Editing an antibody against proteasome assembly chaperone 3

The target is proteasome assembly chaperone 3 from the Asgard group, possibly a single domain of it: MDAKNINDFDVETKTGSLRVRVMYLENGLIILLSDSSEFRLGNTAVSIPEGRGRNEPASTTLFSKAMDSTLARTLAERISSWTEKSCILVVSVKDFDRASTMGVMRALKQHLQQE

The starting antibody Fv, with heavy and light chains each numbered sequentially: VH: EVQLVESGGGLIQPGGSLRLSCAASGLTIENKHMSWVRQAPGKGLEWVSVIGSAGSTYYADSVKGRFTISRDNSKNTLYLQMNSLRAEDTAVYYCARRHYNTVSWGQGTLVTVSS VL: DIQMTQSPSSLSASVGDRVTITCQASQDIFPLLNWYQQKPGKAPKLLIYDSDRLATGVPSRFSGSGSGTDFTFTISSLQPEDIATYYCQQEFKSPYTFGQGTRLEIK

A model of the two together, with the target as the first chain:
């Protein structure tokens, strides 16, 4: 995998720093969030953008716990809508809460629209 | 340095058609989010349409089915084809580009729909 | 569609006053809300993006706050050049709707 298709950055939240890795594929994005020095598997949301008779993005989850899946799905759906691409979002963040979601949402929007 | 210049506005009878153009300079519009926003005389701003970076198009309900947003990358120009015009479509039409921490606006072109 | 409701519709204040305008969204838009200034005869100008981020070149007397459905725009000390109409806009989901506007005048 070419390193030029991988962008890493940090997002500061009230509970600490989150590491973000954005991986660009020809037909989609893989985005990893971690609260540690290593990226790990975690709550995973898969989303597709609107289209093909749908007027909103659609998503589902893998490895999910009930409460965590709503925020991850919301974030993945926004990413897919902004980029018009399918997204795999992997969240390995203990107690991923609304505040962290908003911080990541703003940072990803900035990163994905800065071109 | 970025300039957006709208043209094609004018007086038209209800049921008529117009095509607005937005010529861009200092910015290549290919693969960019581009929007049309309108403002009726003495009224507020109303979002009309957006064409996304991958070419997906979205419309306000009030214009859906009547207006078509498009772009011609070789001319670096955004278009709004307006069909089946109604009196309530009377407005100044702006093209706009939202990019992270800035928005570039054109100066607007007036469309008047009147018998 | 997400409806955006601004309050007040119009406002008069003196130079040096603190001015506050509110915007309410019909559903949760997280922090994805922008504030625009529009002077008569001009195109709008972005002041605040994503609830509380200052746009390029915007004076620090302008600020924003809020998330979810309730948002606030503040001018800490009103200047004569701040006479304008102010609009909020959500950027959470298309169509990216605007509030109806708040007209600000100097007493």
């Amino acid at each position: 995998m070419d390193a030029k298709n991988i962008n890493d950055f940090d997002v500061e939240t009230k509970t600490g720093s989150l590491r973000v890795r954005v991986m660009y594929l020809e037909n989609g994005l893989i985005i990893l969030l971690s609260d540690s020095s290593e990226f790990r598997l975690g709550n995973t949301a898969v989303s597709i953008p609107e289209g093909r008779g749908r007027n909103e993005p659609a998503s589902t989850t893998l490895f999910s716990k009930a409460m965590d899946s709503t925020l991850a799905r919301t974030l993945a759906e926004r990413i897919s809508s902004w980029t018009e691409k399918s997204c795999i979002l992997v969240v390995s963040v203990k107690d991923f809460d609304r505040a962290s979601t908003m911080g990541v949402m703003r940072a990803l929007k900035q990163h994905l629209q800065q071109e | 340095e970025v300039q957006l210049v709208e043209s094609g506005g004018g007086l038209i009878q209800p049921g008529g058609s117009l095509r607005l153009s937005c010529a861009a300079s200092g910015l290549t519009i290919e693969n960019k989010h581009m929007s049309w926003v309108r403002q009726a005389p003495g009224k507020g701003l109303e979002w009309v349409s957006v064409i996304g970076s991958a070419g997906s198009t979205y419309y306000a309900d009030s214009v859906k089915g009547r207006f078509t947003i498009s772009r011609d990358n070789s001319k670096n120009t955004l278009y709004l084809q307006m069909n089946s015009l109604r009196a309530e479509d009377t407005a100044v039409y702006y093209c706009a580009r939202r990019h992270y921490n800035t928005v570039s606006w054109g100066q607007g072109t007036l469309v008047t729909v009147s018998s | 569609d997400i409806q955006m409701t601004q309050s007040p519709s119009s406002l008069s204040a003196s130079v040096g006053d603190r001015v506050t305008i509110t915007c309410q969204a019909s559903q949760d838009i997280f922090p994805l809300l922008n504030w625009y200034q529009q002077k008569p005869g001009k195109a709008p100008k972005l002041l605040i993006y994503d609830s509380d981020r200052l746009a390029t070149g915007v004076p620090s007397r302008f600020s924003g706050s809020g998330s979810g459905t309730d948002f606030t725009f503040t001018i800490s000390s009103l200047q004569p050049e701040d006479i304008a109409t102010y609009y909020c806009q959500q950027e959470f989901k298309s169509p990216y709707t605007f509030g109806q506007g708040t007209r600000l005048e100097i007493k």

Every structure and outcome here comes from computation, not from experiment.

With the first edit, light F30L, the binder ends up with far worse predicted binding. Light Phe30, in CDR-L1, spreads its ring across the target's Leu71, Thr74, Arg98, Met102 and Met105, whereas leucine reaches only Met105. Leucine is hydrophobic too, so this patch probably needs the breadth of a ring. Phe30 stays.

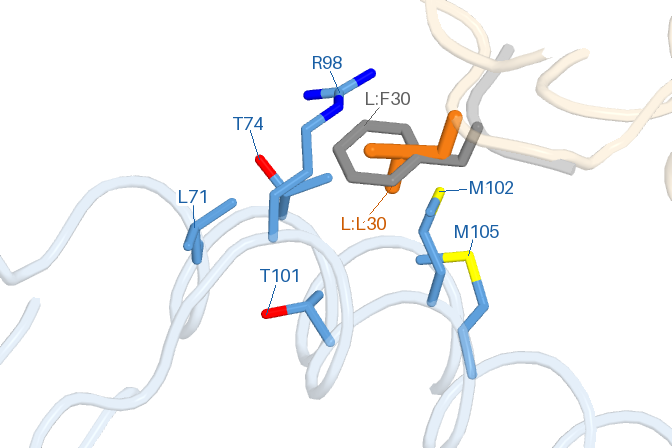
Light F30L near target Leu71, Thr74, Arg98, Met102 and Met105, with the old side chain gray, the new one orange and target residues blue. The close-ups each come from a single predicted structure, whose polar contacts are dashed; the text counts only contacts that most of the models share.

After heavy K32R, heavy R98H and light D28S, the modelled interface is less stable. Heavy Arg32 gains a salt bridge to target Glu115, and heavy His98 removes a positive charge from beside target Lys109, both seemingly helpful. However, light Ser28 loses the salt bridge that aspartate makes with target Arg98. That loss could outweigh the gains, but the edits cannot be judged separately, and all are dropped.

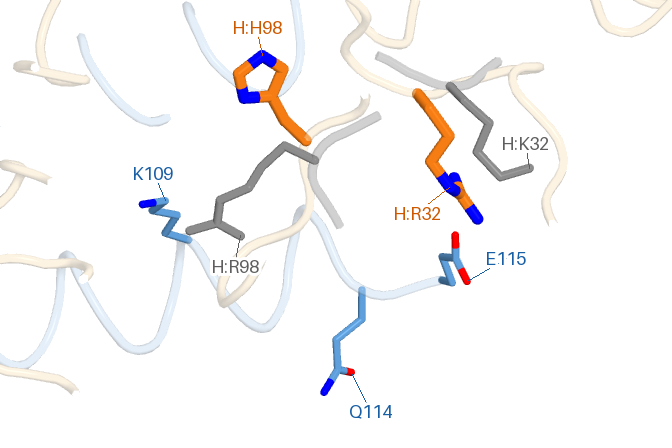
Heavy K32R and R98H near target Lys109, Gln114 and Glu115.

The binder bearing light P31F is predicted to outperform the best design so far, still the starting antibody. Proline at this CDR-L1 position touches target Met102 and Arg106. Phenylalanine keeps both and extends along the helix to Met105 and Lys109. Methionines and the long carbon stems of arginine and lysine make a good bed for a ring, which likely explains the gain even though a few other contacts fade. Phe31 is carried forward.

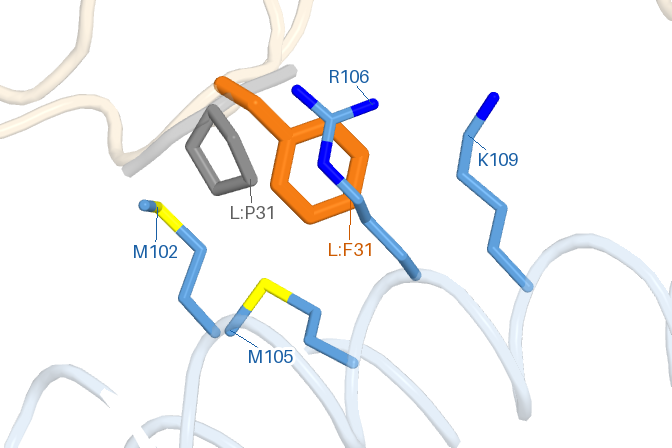
Light P31F near target Met102, Met105, Arg106 and Lys109.

If heavy A54R, Y58N and Y59S are tested together, they should come out level with the best design so far. In CDR-H2, Arg54 gives up alanine's contact and backbone hydrogen bond with target Glu84 and only grazes Pro49. Asn58 trades tyrosine's hydrogen bond to the target's Glu50 backbone for one to Asn55, while Ser59 loses a faint touch on that asparagine. This part of the interface seems tolerant, and the edits are left behind.

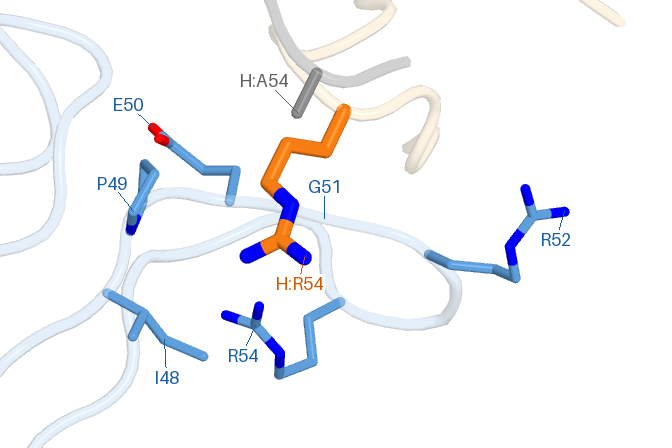
Heavy A54R near target Pro49, Glu50 and Gly51, with the old binder laid onto the new pose.

Once heavy S56N is introduced, the computed interaction persists essentially unaltered. Serine only brushes the target loop at Glu50 and Gly51. Asparagine does the same and also skims Glu84, so one polar side chain replaces another without taking a firm hold. Ser56 remains.

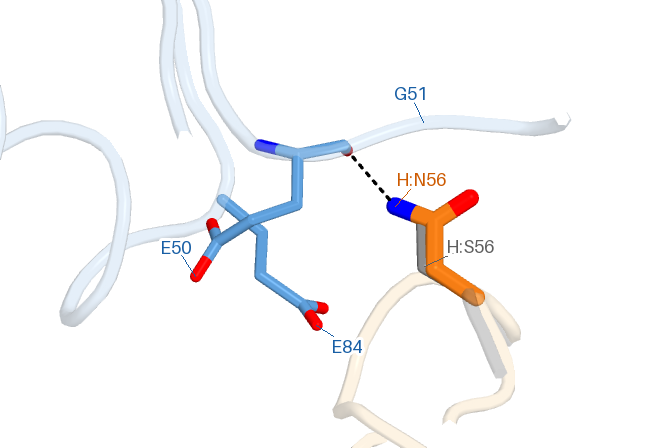
Heavy S56N near target Glu50, Gly51 and Glu84.

As for heavy H33T with light F30Y and K93S, the binder is expected to bind worse. Heavy Thr33 forms a hydrogen bond to target Glu84, which histidine hardly reaches, and light Tyr30 covers the same residues as phenylalanine. In CDR-L3, light Ser93 replaces lysine's salt bridge and packing against target Glu56 with a hydrogen bond. That lighter grip is one possible cause, but no edit is isolated, and none is kept.

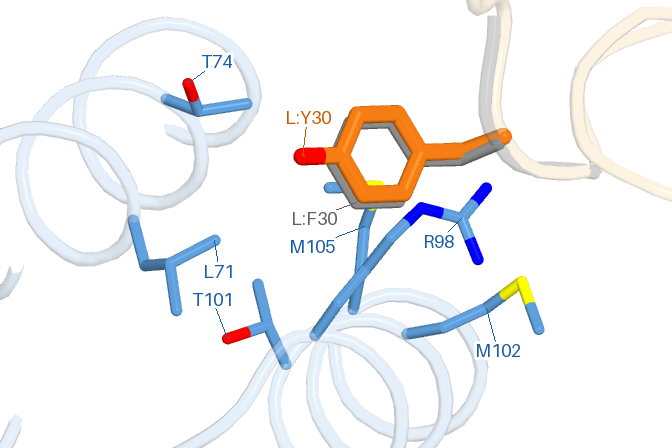
Light F30Y near target Thr74, Arg98, Met102 and Met105.

Following heavy S53K, heavy Y58F and light S94Y, the predicted interface is more stable. Heavy Lys53 keeps a backbone hydrogen bond to target Glu84 and swaps serine's side-chain bond for packing. Heavy Phe58 loses the hydrogen bond to the target's Glu50 backbone and lies against Glu50 and Gly51. Light Tyr94 reaches target Glu50 and Asn55, where serine only grazes Asn55. Two rings now cover this target loop, which may help, though the credit belongs to the group. All three join Phe31 in the best design so far.

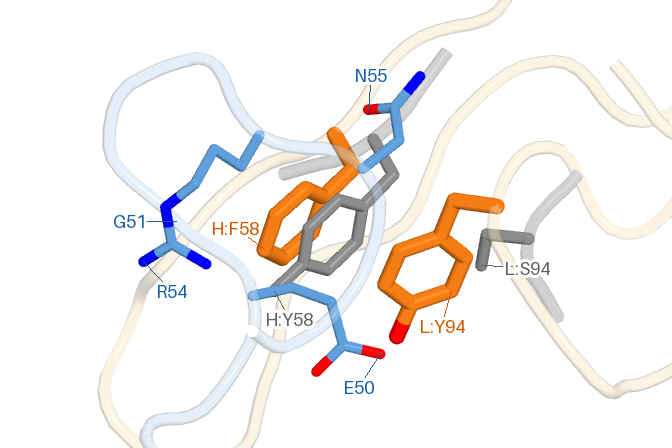
Heavy Y58F and light S94Y near target Glu50, Gly51 and Asn55.

A binder carrying light D50Q, R53W and Y94S is predicted to underperform the best design so far by a wide margin. In CDR-L2, neutral Gln50 keeps a backbone hydrogen bond to target Arg106 but loses aspartate's salt bridge and packing with Lys109. Trp53 removes a like charge near target Arg106 and rests against it and Gln110, while Ser94 lets go of target Glu50 and Asn55. The tryptophan apparently cannot offset the losses, and the set is discarded.

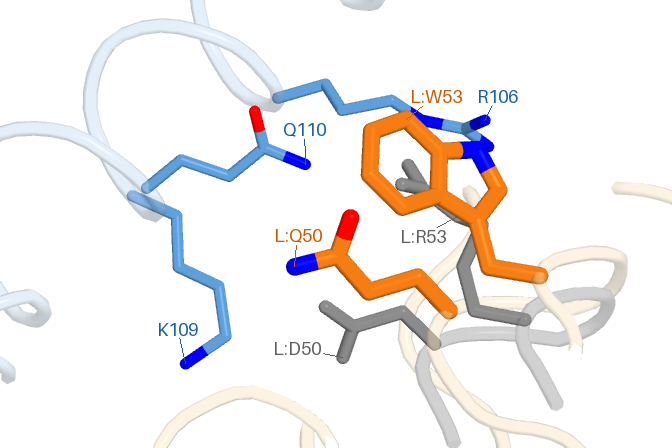
Light D50Q and R53W near target Arg106, Lys109 and Gln110.

Tested alone, light D50R should come out far behind the best design so far. Arginine still lies against target Lys109, but the salt bridge becomes a meeting of two positive charges, and the backbone hydrogen bond to target Arg106 disappears. Together with the glutamine design, this suggests that the basic helix wants a negative charge here. Asp50 stays.

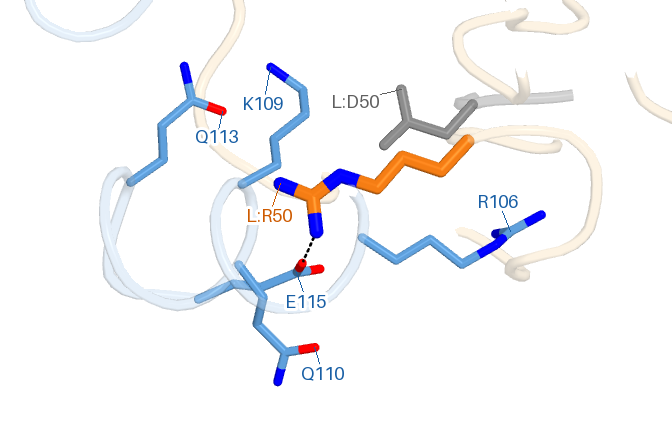
Light D50R near target Arg106, Lys109 and Gln110.

When heavy F58L, light P95G and light Y96F are introduced, the modelled interaction holds about steady. Heavy Leu58 keeps contact with target Glu50 and trades Gly51 for Asn55, so a ring appears optional here. Light Gly95 and Phe96 lose only glancing contacts with target Asn55 and Ser81. Elsewhere, new heavy-chain hydrogen bonds may balance some lost packing. The edits are not retained.

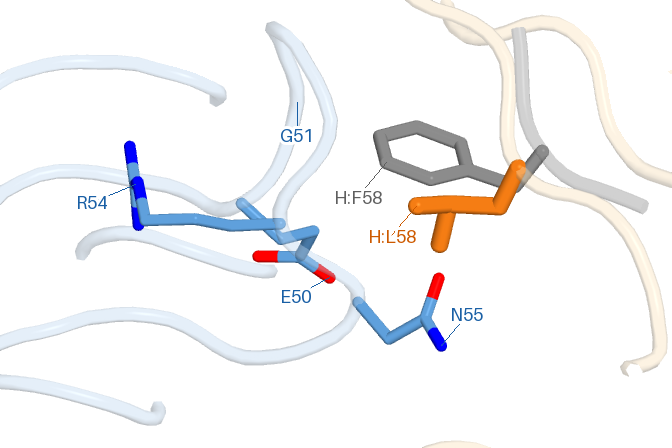
Heavy F58L near target Glu50, Gly51 and Asn55.

With heavy K53V, heavy H99N and light Y94R, predicted binding ends up about as good as before. Heavy Val53 keeps the backbone hydrogen bond to target Glu84 without lysine's packing, and heavy Asn99 turns a faint contact with target Glu115 into a hydrogen bond. Light Arg94 replaces tyrosine's packing with a salt bridge to target Glu50 and a hydrogen bond to Ser81. Charge pairing may substitute for a ring here, but the set brings no gain and is not adopted.

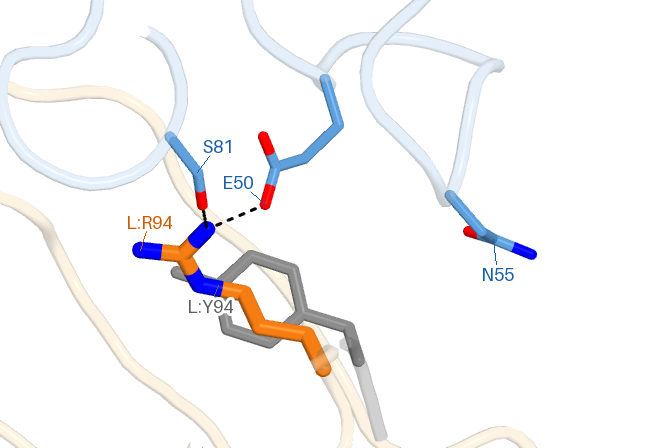
Light Y94R near target Glu50, Asn55 and Ser81.

After heavy Y100N, the computed interface is about as stable as before. Tyr100, in CDR-H3, leans against target Gln110 and Gln114 and hydrogen bonds to the latter. The shorter asparagine only skims Gln113 and Gln114, but heavy Arg97 gains a salt bridge to target Glu115 that may compensate. Tyr100 stays.

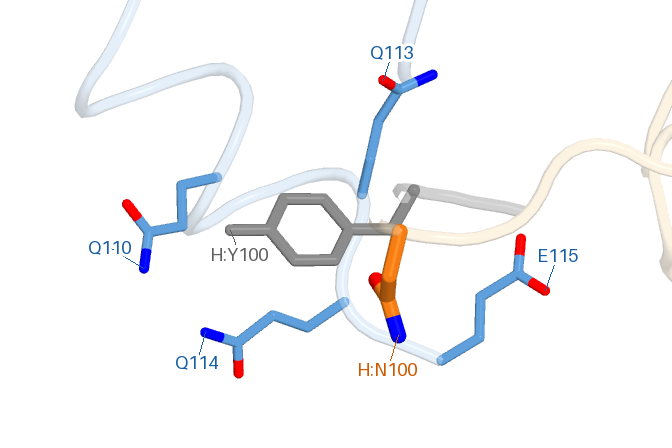
Heavy Y100N near target Gln110, Gln113, Gln114 and Glu115.

The binder bearing heavy Y100Q is expected to perform like the best design so far. In place of tyrosine's contacts, glutamine hydrogen bonds to the target backbone at Gln110 and Gln113 and rests against Gln113. This polar end of the helix seems to accept either an amide or a ring, and the tyrosine is kept.

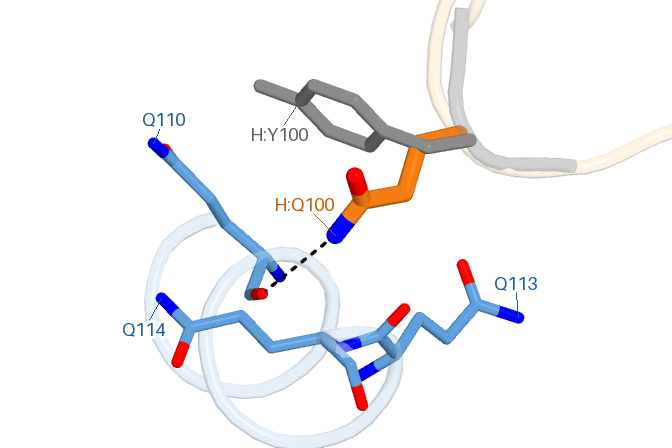
Heavy Y100Q near target Gln110, Gln113 and Gln114.

If light F30Y, F31Y and K93I are tested together, they should finish even with the best design so far. Both tyrosines preserve the phenylalanines' contacts, and Tyr31 adds hydrogen bonds to the target backbone at Met105 and Arg106. Ile93 loses the salt bridge to target Glu56 but, unlike the earlier serine, still lies against it. Tyr30 therefore seems tolerable, and the bridge dispensable in this combination. None of these edits is carried forward.

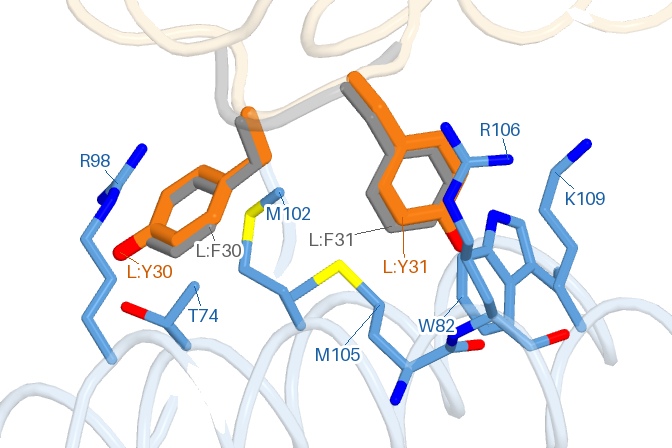
Light F31Y and F30Y near target Thr74, Arg98, Met102, Met105, Arg106 and Lys109.

Once light F92Y is introduced, the predicted interaction stays much the same. Either ring at this CDR-L3 position sits against target Arg78, with a hydrogen bond from the binder's backbone. The added hydroxyl finds no partner on the target, and Phe92 remains.

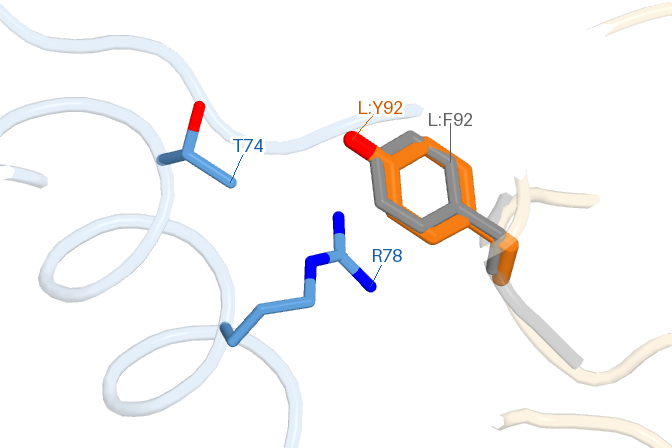
Light F92Y near target Thr74 and Arg78.

The best design overall combines light P31F and S94Y with heavy S53K and Y58F. It has a confidently modelled interface and is predicted to bind better than the starting antibody.

Its sequence is: VH: EVQLVESGGGLIQPGGSLRLSCAASGLTIENKHMSWVRQAPGKGLEWVSVIGKAGSTFYADSVKGRFTISRDNSKNTLYLQMNSLRAEDTAVYYCARRHYNTVSWGQGTLVTVSS VL: DIQMTQSPSSLSASVGDRVTITCQASQDIFFLLNWYQQKPGKAPKLLIYDSDRLATGVPSRFSGSGSGTDFTFTISSLQPEDIATYYCQQEFKYPYTFGQGTRLEIK

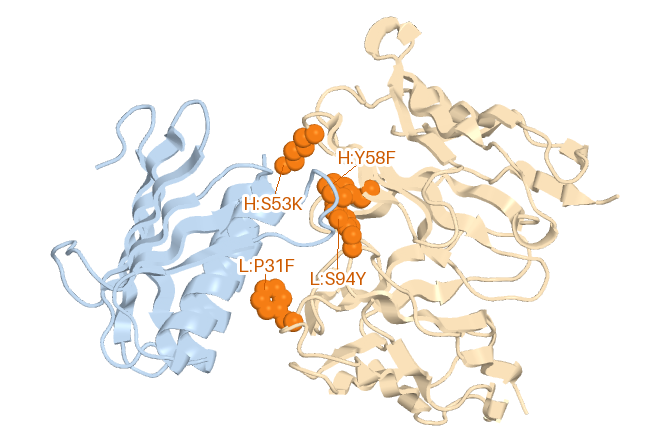
The final complex, with the target pale blue, the binder pale orange and side chains that differ from the start as orange spheres.

The predictions favor aromatic rings at light 30 and 31, covering the target's helical surface around Met102 and Met105, and an aspartate at light 50 facing target Lys109. Light Asp28, Asp52 and Phe92 engage target Arg98, Arg106 and Arg78 respectively and seem worth keeping, although the two aspartates are never changed on their own and tyrosine serves equally at 92. For the acidic target loops, the models favor heavy Lys53, heavy Phe58 and light Tyr94 as a group, with room for alternatives, and a sizeable side chain at light 93 beside target Glu56. Heavy 56 and 100 tolerate the polar replacements tried. The changes to avoid are shrinking light 30 to leucine, reversing the charge at light 50 and, probably, neutralizing it.